# Substitutions in a minibinder against a DUF5659 domain-containing protein

The target was a DUF5659 domain-containing protein: MITNDSEYIQLDDTNNYFYSHDIGLIAYLLCKNFEVFSLDKTVKNKVLFIMKRKKNKSIDKAVKQYWDCKTCVDAQNFFNQLKRLKNQIFSA

The starting binder was: SPPMTLEEFLERVRRRLLARGYADLARDPATLAAIARANGRHVLARARSGERPVPPAEVEEARRLLEELRRAAQ

Computed backbone of the complex, before any changes:
């Protein structure tokens, strides 16, 4: 067997996750039914959000639509998601 | 085979980010460290949940790399 490298050492699972520091983008992605998997708060003022990629829905395409200003979300939902994210950042 | 070093792990993370078109994330050492921490934590969380088997060596390597990342952040 020669496929031991990837299966044995799979600490680098970046193909299954999306990473961003941009809280506005993350709130938008929550409105599009993507999920925050975890946060890294180790560096003050530079929180990293980790979102899980989905097999049937491209997060990369959603991100492109966000930056191209080619999508709409419900304003109240976006505000609520942003508020929830801020609470997560400042909680223990 | 020898354990993966922190430098090797961070380089693999950087390369995968570049392949995905995330060059800005890939060039920031603090961001790479944050991603590496998240990956290590995910390995340990998956091992605790029992949903998918995680080889004991991968668990030990995650612990080792997370400790190295903790010390490097000082």
């Amino acid at each position: 067997m020669i496929t031991n490298d990837s299966e044995y050492i799979q600490l680098d699972d970046t193909n299954n996750y999306f990473y961003s520091h941009d809280i506005g983008l993350i709130a938008y992605l929550l409105c599009k039914n993507f999920e925050v998997f975890s946060l890294d708060k180790t560096v003050k003022n530079k929180v990293l959000f980790i979102m899980k990629r989905k097999k049937n829905k491209s997060i990369d395409k959603a991100v492109k639509q966000y930056w191209d200003c080619k999508t709409c979300v419900d304003a109240q939902n976006f505000f609520n998601q942003l508020k929830r994210l801020k609470n997560q950042i400042f909680s223990a | 085979s020898p354990p993966m070093t922190l430098e090797e792990f961070l380089e693999r993370v950087r390369r995968r980010l570049l392949a995905r078109g995330y060059a800005d994330l890939a060039r920031d050492p603090a961001t790479l460290a944050a991603i590496a921490r998240a990956n290590g934590r995910h390995v340990l969380a998956r091992a605790r949940s029992g949903e998918r088997p995680v080889p004991p060596a991968e668990v030990e390597e995650a612990r080792r790399l997370l400790e190295e990342l903790r010390r490097a952040a000082q």

Every structure here, and every gain, loss or neutral effect, was computed rather than measured.

## Phe9 to Leu, Ala30 to Glu, Ile35 to Val

We begin with three binder substitutions that together gave a predicted loss. Leu9 touched target Tyr8, whereas Phe9 had rested on target Leu11 and Asp12. Glu30 reached target Val43, and Val35 stayed on target Tyr19. The binder shifted and shed other contacts, so the start remained the incumbent, our best design so far.

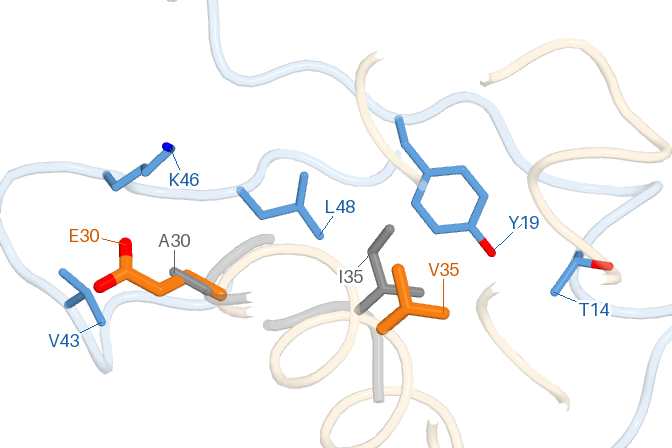
Ile35 to Val and Ala30 to Glu, with old side chains gray, new ones orange, and target residues including Tyr19 and Val43 blue. Here and below, any dashes link polar atoms that lie close in one sampled model; a bond that most other predictions lack is treated as absent in the text.

## Ala38 to Leu, Arg46 to Val

Predicted binding was much weaker, and no reliable complex emerged. In the binder's third helix, Ala38 had sat against target Ile50, while Arg46 only grazed target Tyr17. Leucine may have crowded the interface, though the pair cannot be separated.

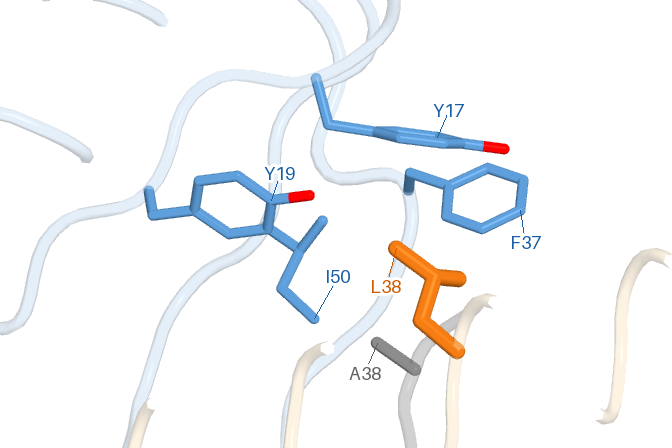
Ala38 to Leu, with target Tyr19, Phe37 and Ile50.

## Ala38 to Trp, His42 to Met, Glu58 to Asn

This design was predicted to impair binding, and its placement was uncertain. It put a bulky ring where alanine had met target Ile50, removed the histidine lying on target Tyr17 and Phe37, and shortened the side chain touching target Gln10. Any of these could have mattered.

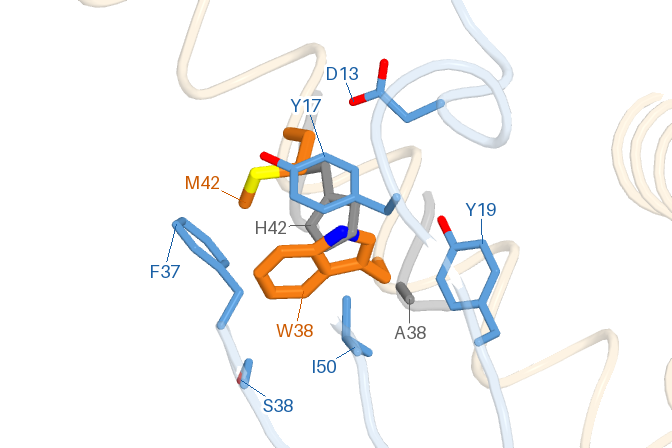
Ala38 to Trp and His42 to Met, with target Tyr17, Phe37 and Ile50.

## Thr31 to Ser

This substitution was predicted to be harmless, with no clear gain, and the incumbent stayed. Serine kept the third helix's hydrogen bond to target His21, suggesting that threonine's methyl group was dispensable.

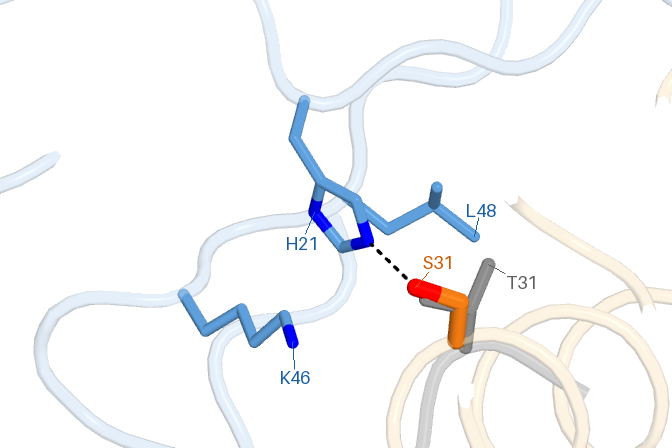
Thr31 to Ser, with target His21.

## Thr31 to Ser, Ile35 to Val, Arg52 to Glu

Predicted binding was stronger, and this design became the incumbent. Ser31 still bonded to target His21, Val35 still met target Tyr19, and loop position 52 made no lasting contact with either charge. Binder Tyr22 gained a hydrogen bond to target Tyr19's backbone. Perhaps valine allowed a closer fit, but this design did not isolate it.

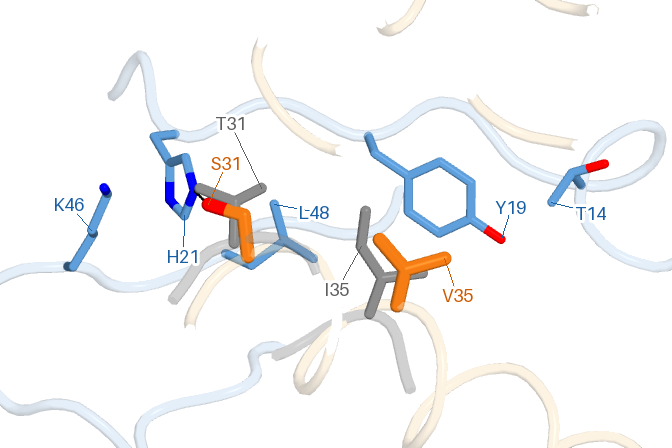
Thr31 to Ser and Ile35 to Val, with target His21 and Tyr19.

## Ala33 to Gln, Glu58 to Val

The pair brought a predicted gain and was carried forward. Position 33 made no stable contact before or after. In the fourth helix, Glu58 had touched target Ile9, whereas Val58 lay against target Glu7. Removing a negative charge near this acidic helix plausibly helped, although Gln33 may have contributed.

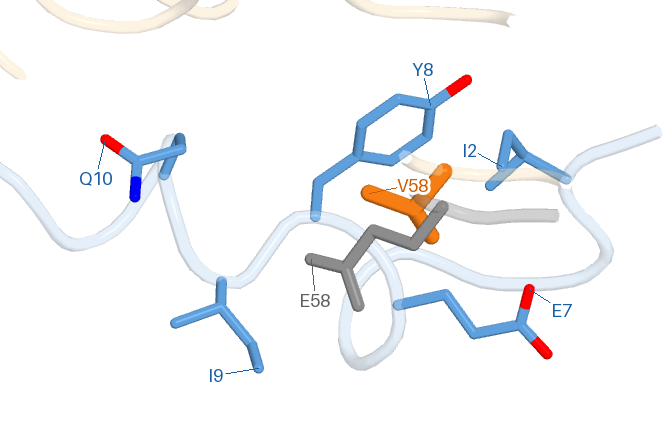
Glu58 to Val, with target Glu7 and Ile9.

## Asn39 to Gln, Glu61 to Gln

Predicted binding was essentially unchanged, so neither was kept. Position 39 traded a hydrogen bond to target Gln10's backbone for one to target Tyr19. Position 61, already touching target Tyr8, now bonded to the backbone of target Glu7 and Ile9. Notice that new hydrogen bonds need not bring a net benefit.

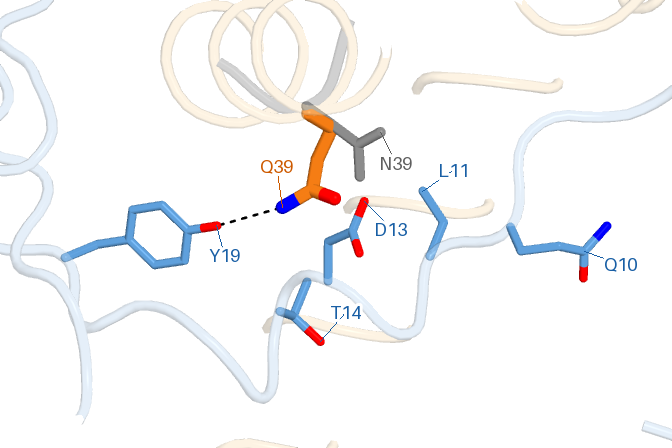
Asn39 to Gln, with target Gln10, Leu11 and Tyr19.

## Arg12 to Asp, Asn39 to Asp, Ala57 to Thr

Here came a large predicted loss, with no dependable complex. Arg12 had leaned on target Leu11, and Ala57 had no regular partner. Asn39 had bonded to target Gln10's backbone beside target Asp13. Aspartate lacks that amide donor, and two new acids may have repelled this acidic stretch.

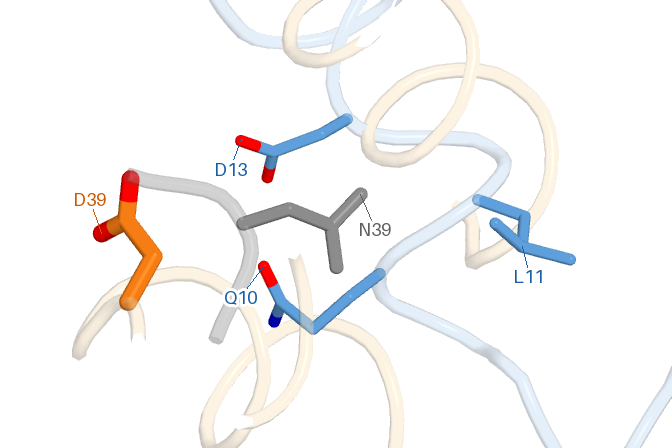
Asn39 to Asp, laid onto the earlier design's pose, with target Gln10 and Asp13.

## Met4 to Trp, Arg20 to Leu, Ser31 to Asn

These substitutions were predicted to be harmful. Trp4 lost methionine's contact with target Tyr8. Leu20 removed a positive charge near target Arg53, but could not keep arginine's hydrogen bond to target Thr14's backbone. Asn31 still bonded to target His21, yet the binder moved and lost its salt bridge from Arg41 to target Asp40.

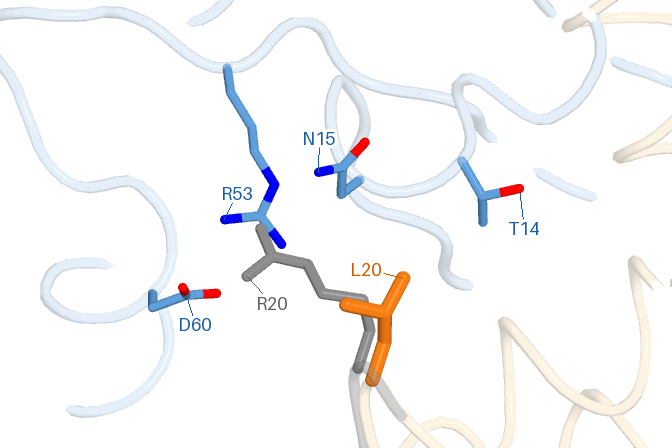
Arg20 to Leu, with target Thr14 and Arg53.

## Arg16 to Tyr, Arg37 to Tyr, Ala57 to Glu

Predicted binding became far weaker, and the binder could not be placed reliably. Arg16 had bonded to target Leu11's backbone, Arg37 had engaged target Asp40 and Thr42, and Ala57 had no lasting contact. Losing two positive charges and adding a negative one probably suited these acidic patches poorly.

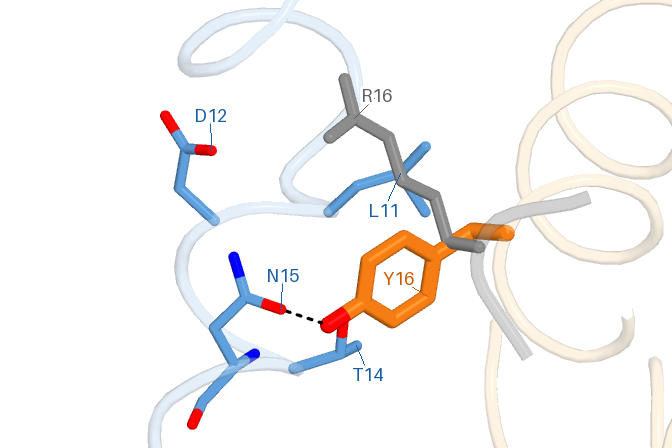
Arg16 to Tyr, with target Leu11 and Asp12.

## Phe9 to Gln, Asp28 to Asn

The result was a predicted loss. In the first helix, polar Gln9 gave up phenylalanine's packing on target Leu11. Neutral Asn28 only brushed target Lys46, where aspartate had formed a salt bridge. The binder shifted, and its new contacts apparently did not compensate.

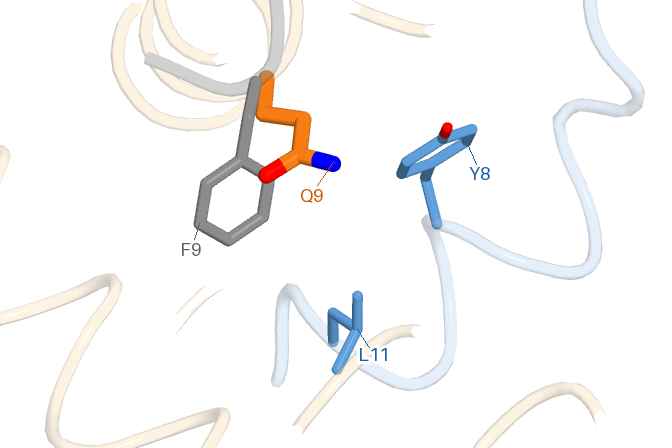
Phe9 to Gln, with target Tyr8 and Leu11.

## Ala30 to Glu

This substitution was predicted to improve binding greatly, giving a new incumbent. Alanine, early in the third helix, had hardly reached target Val43. Glutamate packed against it and formed a salt bridge with target Lys46, so both length and charge seem useful. The binder also shifted, bringing its Phe9 onto target Asp12. In our first design, Glu30 had come with other substitutions and made no such bridge.

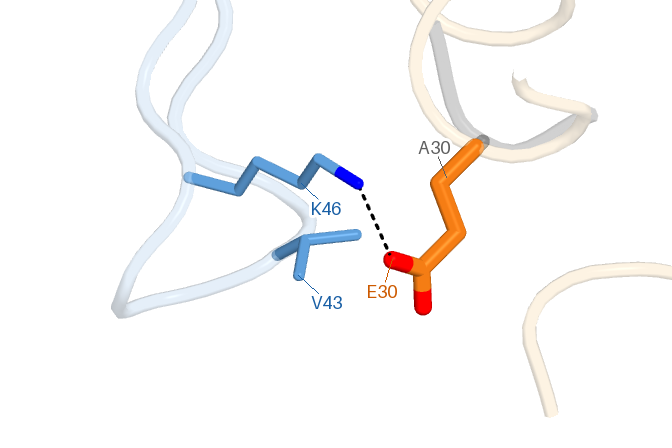
Ala30 to Glu, with target Val43 and Lys46.

## Ser31 to Met, Arg41 to Tyr, Arg46 to Lys

This trio was predicted to be very harmful and yielded no trustworthy complex. Methionine removed the hydroxyl bonded to target His21, and tyrosine removed the charge paired with target Asp40. Lysine stayed positive, but may not have matched arginine's hold on both target Asp13 and Gln10's backbone.

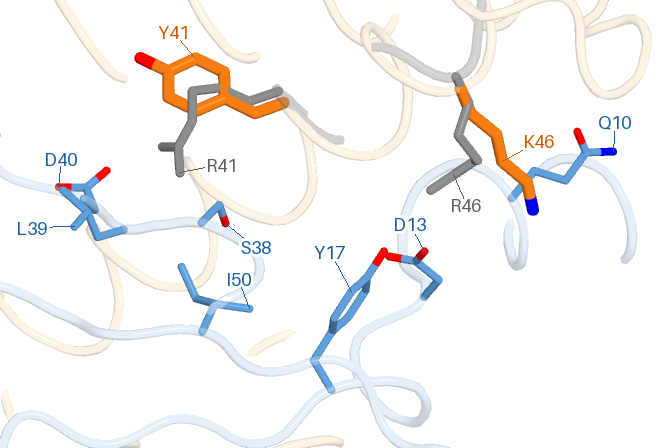
Arg41 to Tyr and Arg46 to Lys, laid onto the earlier design's pose, with target Gln10, Asp13 and Asp40.

## Arg20 to Leu, Ala34 to Lys

The predicted loss was large. Leu20 packed on target Thr14 and Asn15 without arginine's charge near target Arg53. Lys34 kept alanine's contacts with target Asp40 and Leu48, adding a salt bridge to that aspartate and backbone hydrogen bonds. That sounds attractive, but binder Pro3, Phe9 and Asn39 lost contacts, perhaps because lysine needed more room.

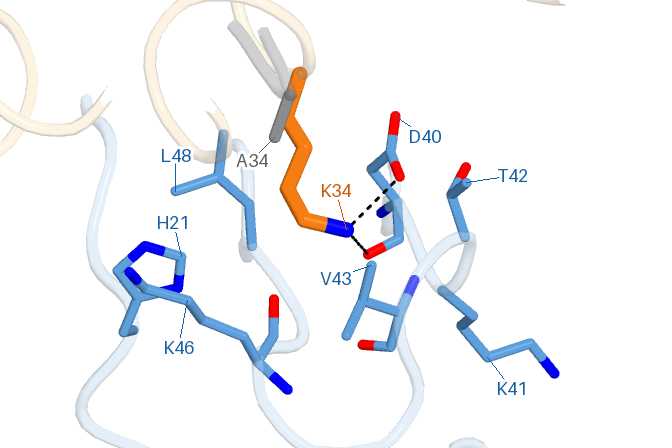
Ala34 to Lys, with target Asp40, Lys46 and Leu48.

## Val54 to Lys

Predicted binding was far weaker, with no convincing placement. This loop valine had only skimmed target Gln10, so the contacts do not explain the result.

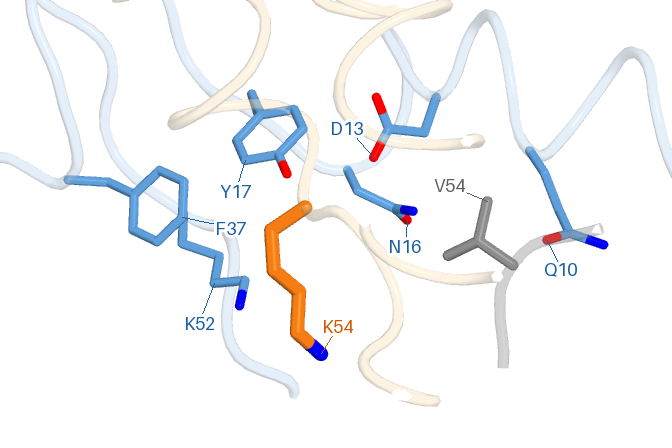
Val54 to Lys, laid onto the earlier design's pose, with target Gln10 and Lys52.

## Ala34 to Tyr

Tyrosine was predicted to impair binding severely, leaving the complex uncertain. Alanine had nestled against target Asp40 and Leu48. Together with the lysine design, this suggests little space for a large side chain.

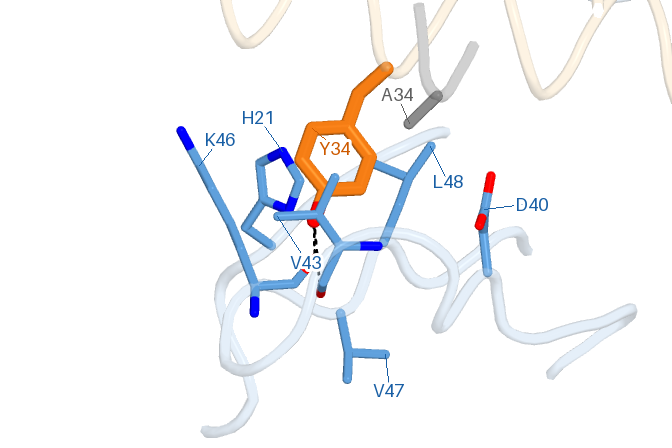
Ala34 to Tyr, with target Asp40 and Leu48.

## Asp28 to Gln, Ala38 to Ser

This pair was predicted to be harmful. Gln28 reduced the salt bridge with target Lys46 to a hydrogen bond. Ser38 bonded to target Asp13 instead of packing on target Ile50. Either trade could have been costly.

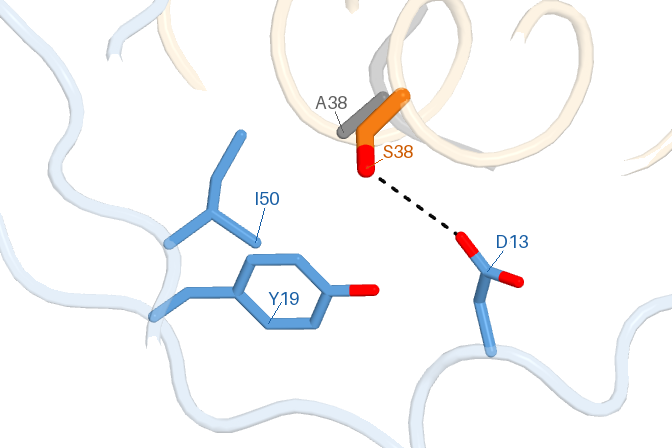
Ala38 to Ser, with target Asp13 and Ile50.

## Ala38 to Val

Valine gave a predicted loss. It still touched target Ile50, but binder Pro3, Phe9 and Leu17 lost contacts farther away. Even modest extra bulk seems to have disturbed the fit, consistent with the leucine and tryptophan designs.

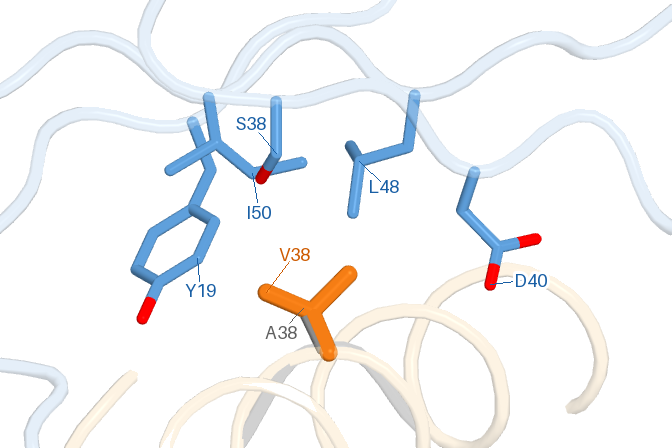
Ala38 to Val, with target Tyr19 and Ile50.

## Val35 to Ile

Restoring isoleucine made predicted binding much weaker. Both residues packed on target Tyr19, but binder Leu17 and Asn39 now lost their contacts with target Thr14. In this incumbent, one extra carbon apparently prevented close seating.

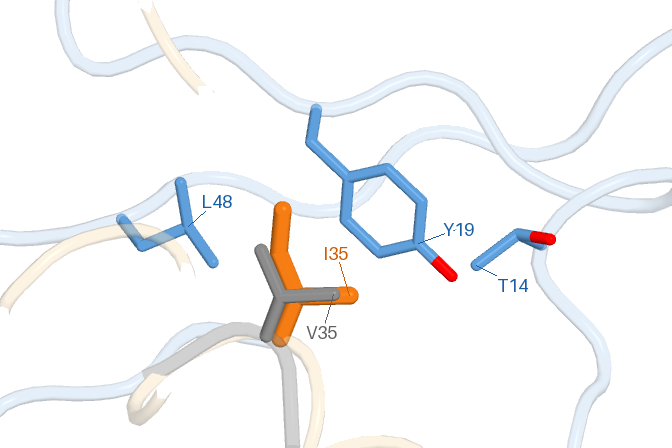
Val35 to Ile, with target Thr14 and Tyr19.

## What this target wants from a binder

The best design carried Ala30 to Glu, Thr31 to Ser, Ala33 to Gln, Ile35 to Val, Arg52 to Glu and Glu58 to Val. Its predicted binding was much stronger than the start's, with a confidently modelled interface.

Its sequence was: SPPMTLEEFLERVRRRLLARGYADLARDPESLQAVARANGRHVLARARSGEEPVPPAVVEEARRLLEELRRAAQ

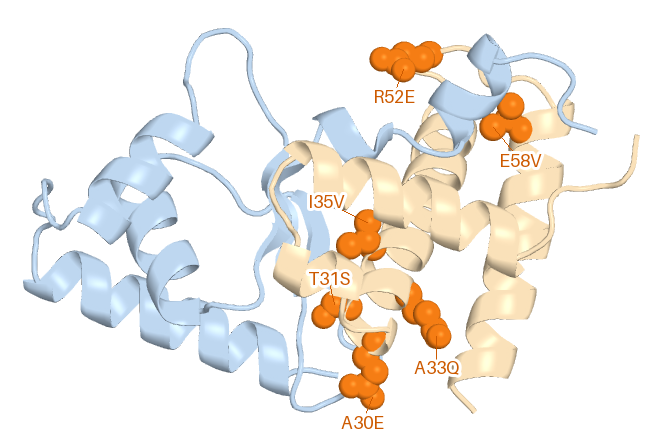
The final complex, with the target pale blue, the binder pale orange, and side chains differing from the start as orange spheres.

The predictions favored a third helix with small side chains facing the target's strands: Ala34 against target Asp40 and Leu48, Val35 against target Tyr19, and Ala38 against target Ile50. A small hydroxyl at binder position 31 suited target His21.

Around that core, they favored complementary charges. Binder Glu30 and Asp28 paired with target Lys46, binder Arg37 and Arg41 with target Asp40, and binder Arg16 and Arg46 with target Asp12 and Asp13. Binder Phe9 and Val58 packed on target Leu11, while binder Asn39 supplied hydrogen bonds. Among these, only Glu30 was tested alone.

The predictions argued against extra bulk at binder positions 34, 35 and 38, and against lysine at 54. Less directly, they discouraged breaking the salt bridges or placing acids against the target's acidic helix.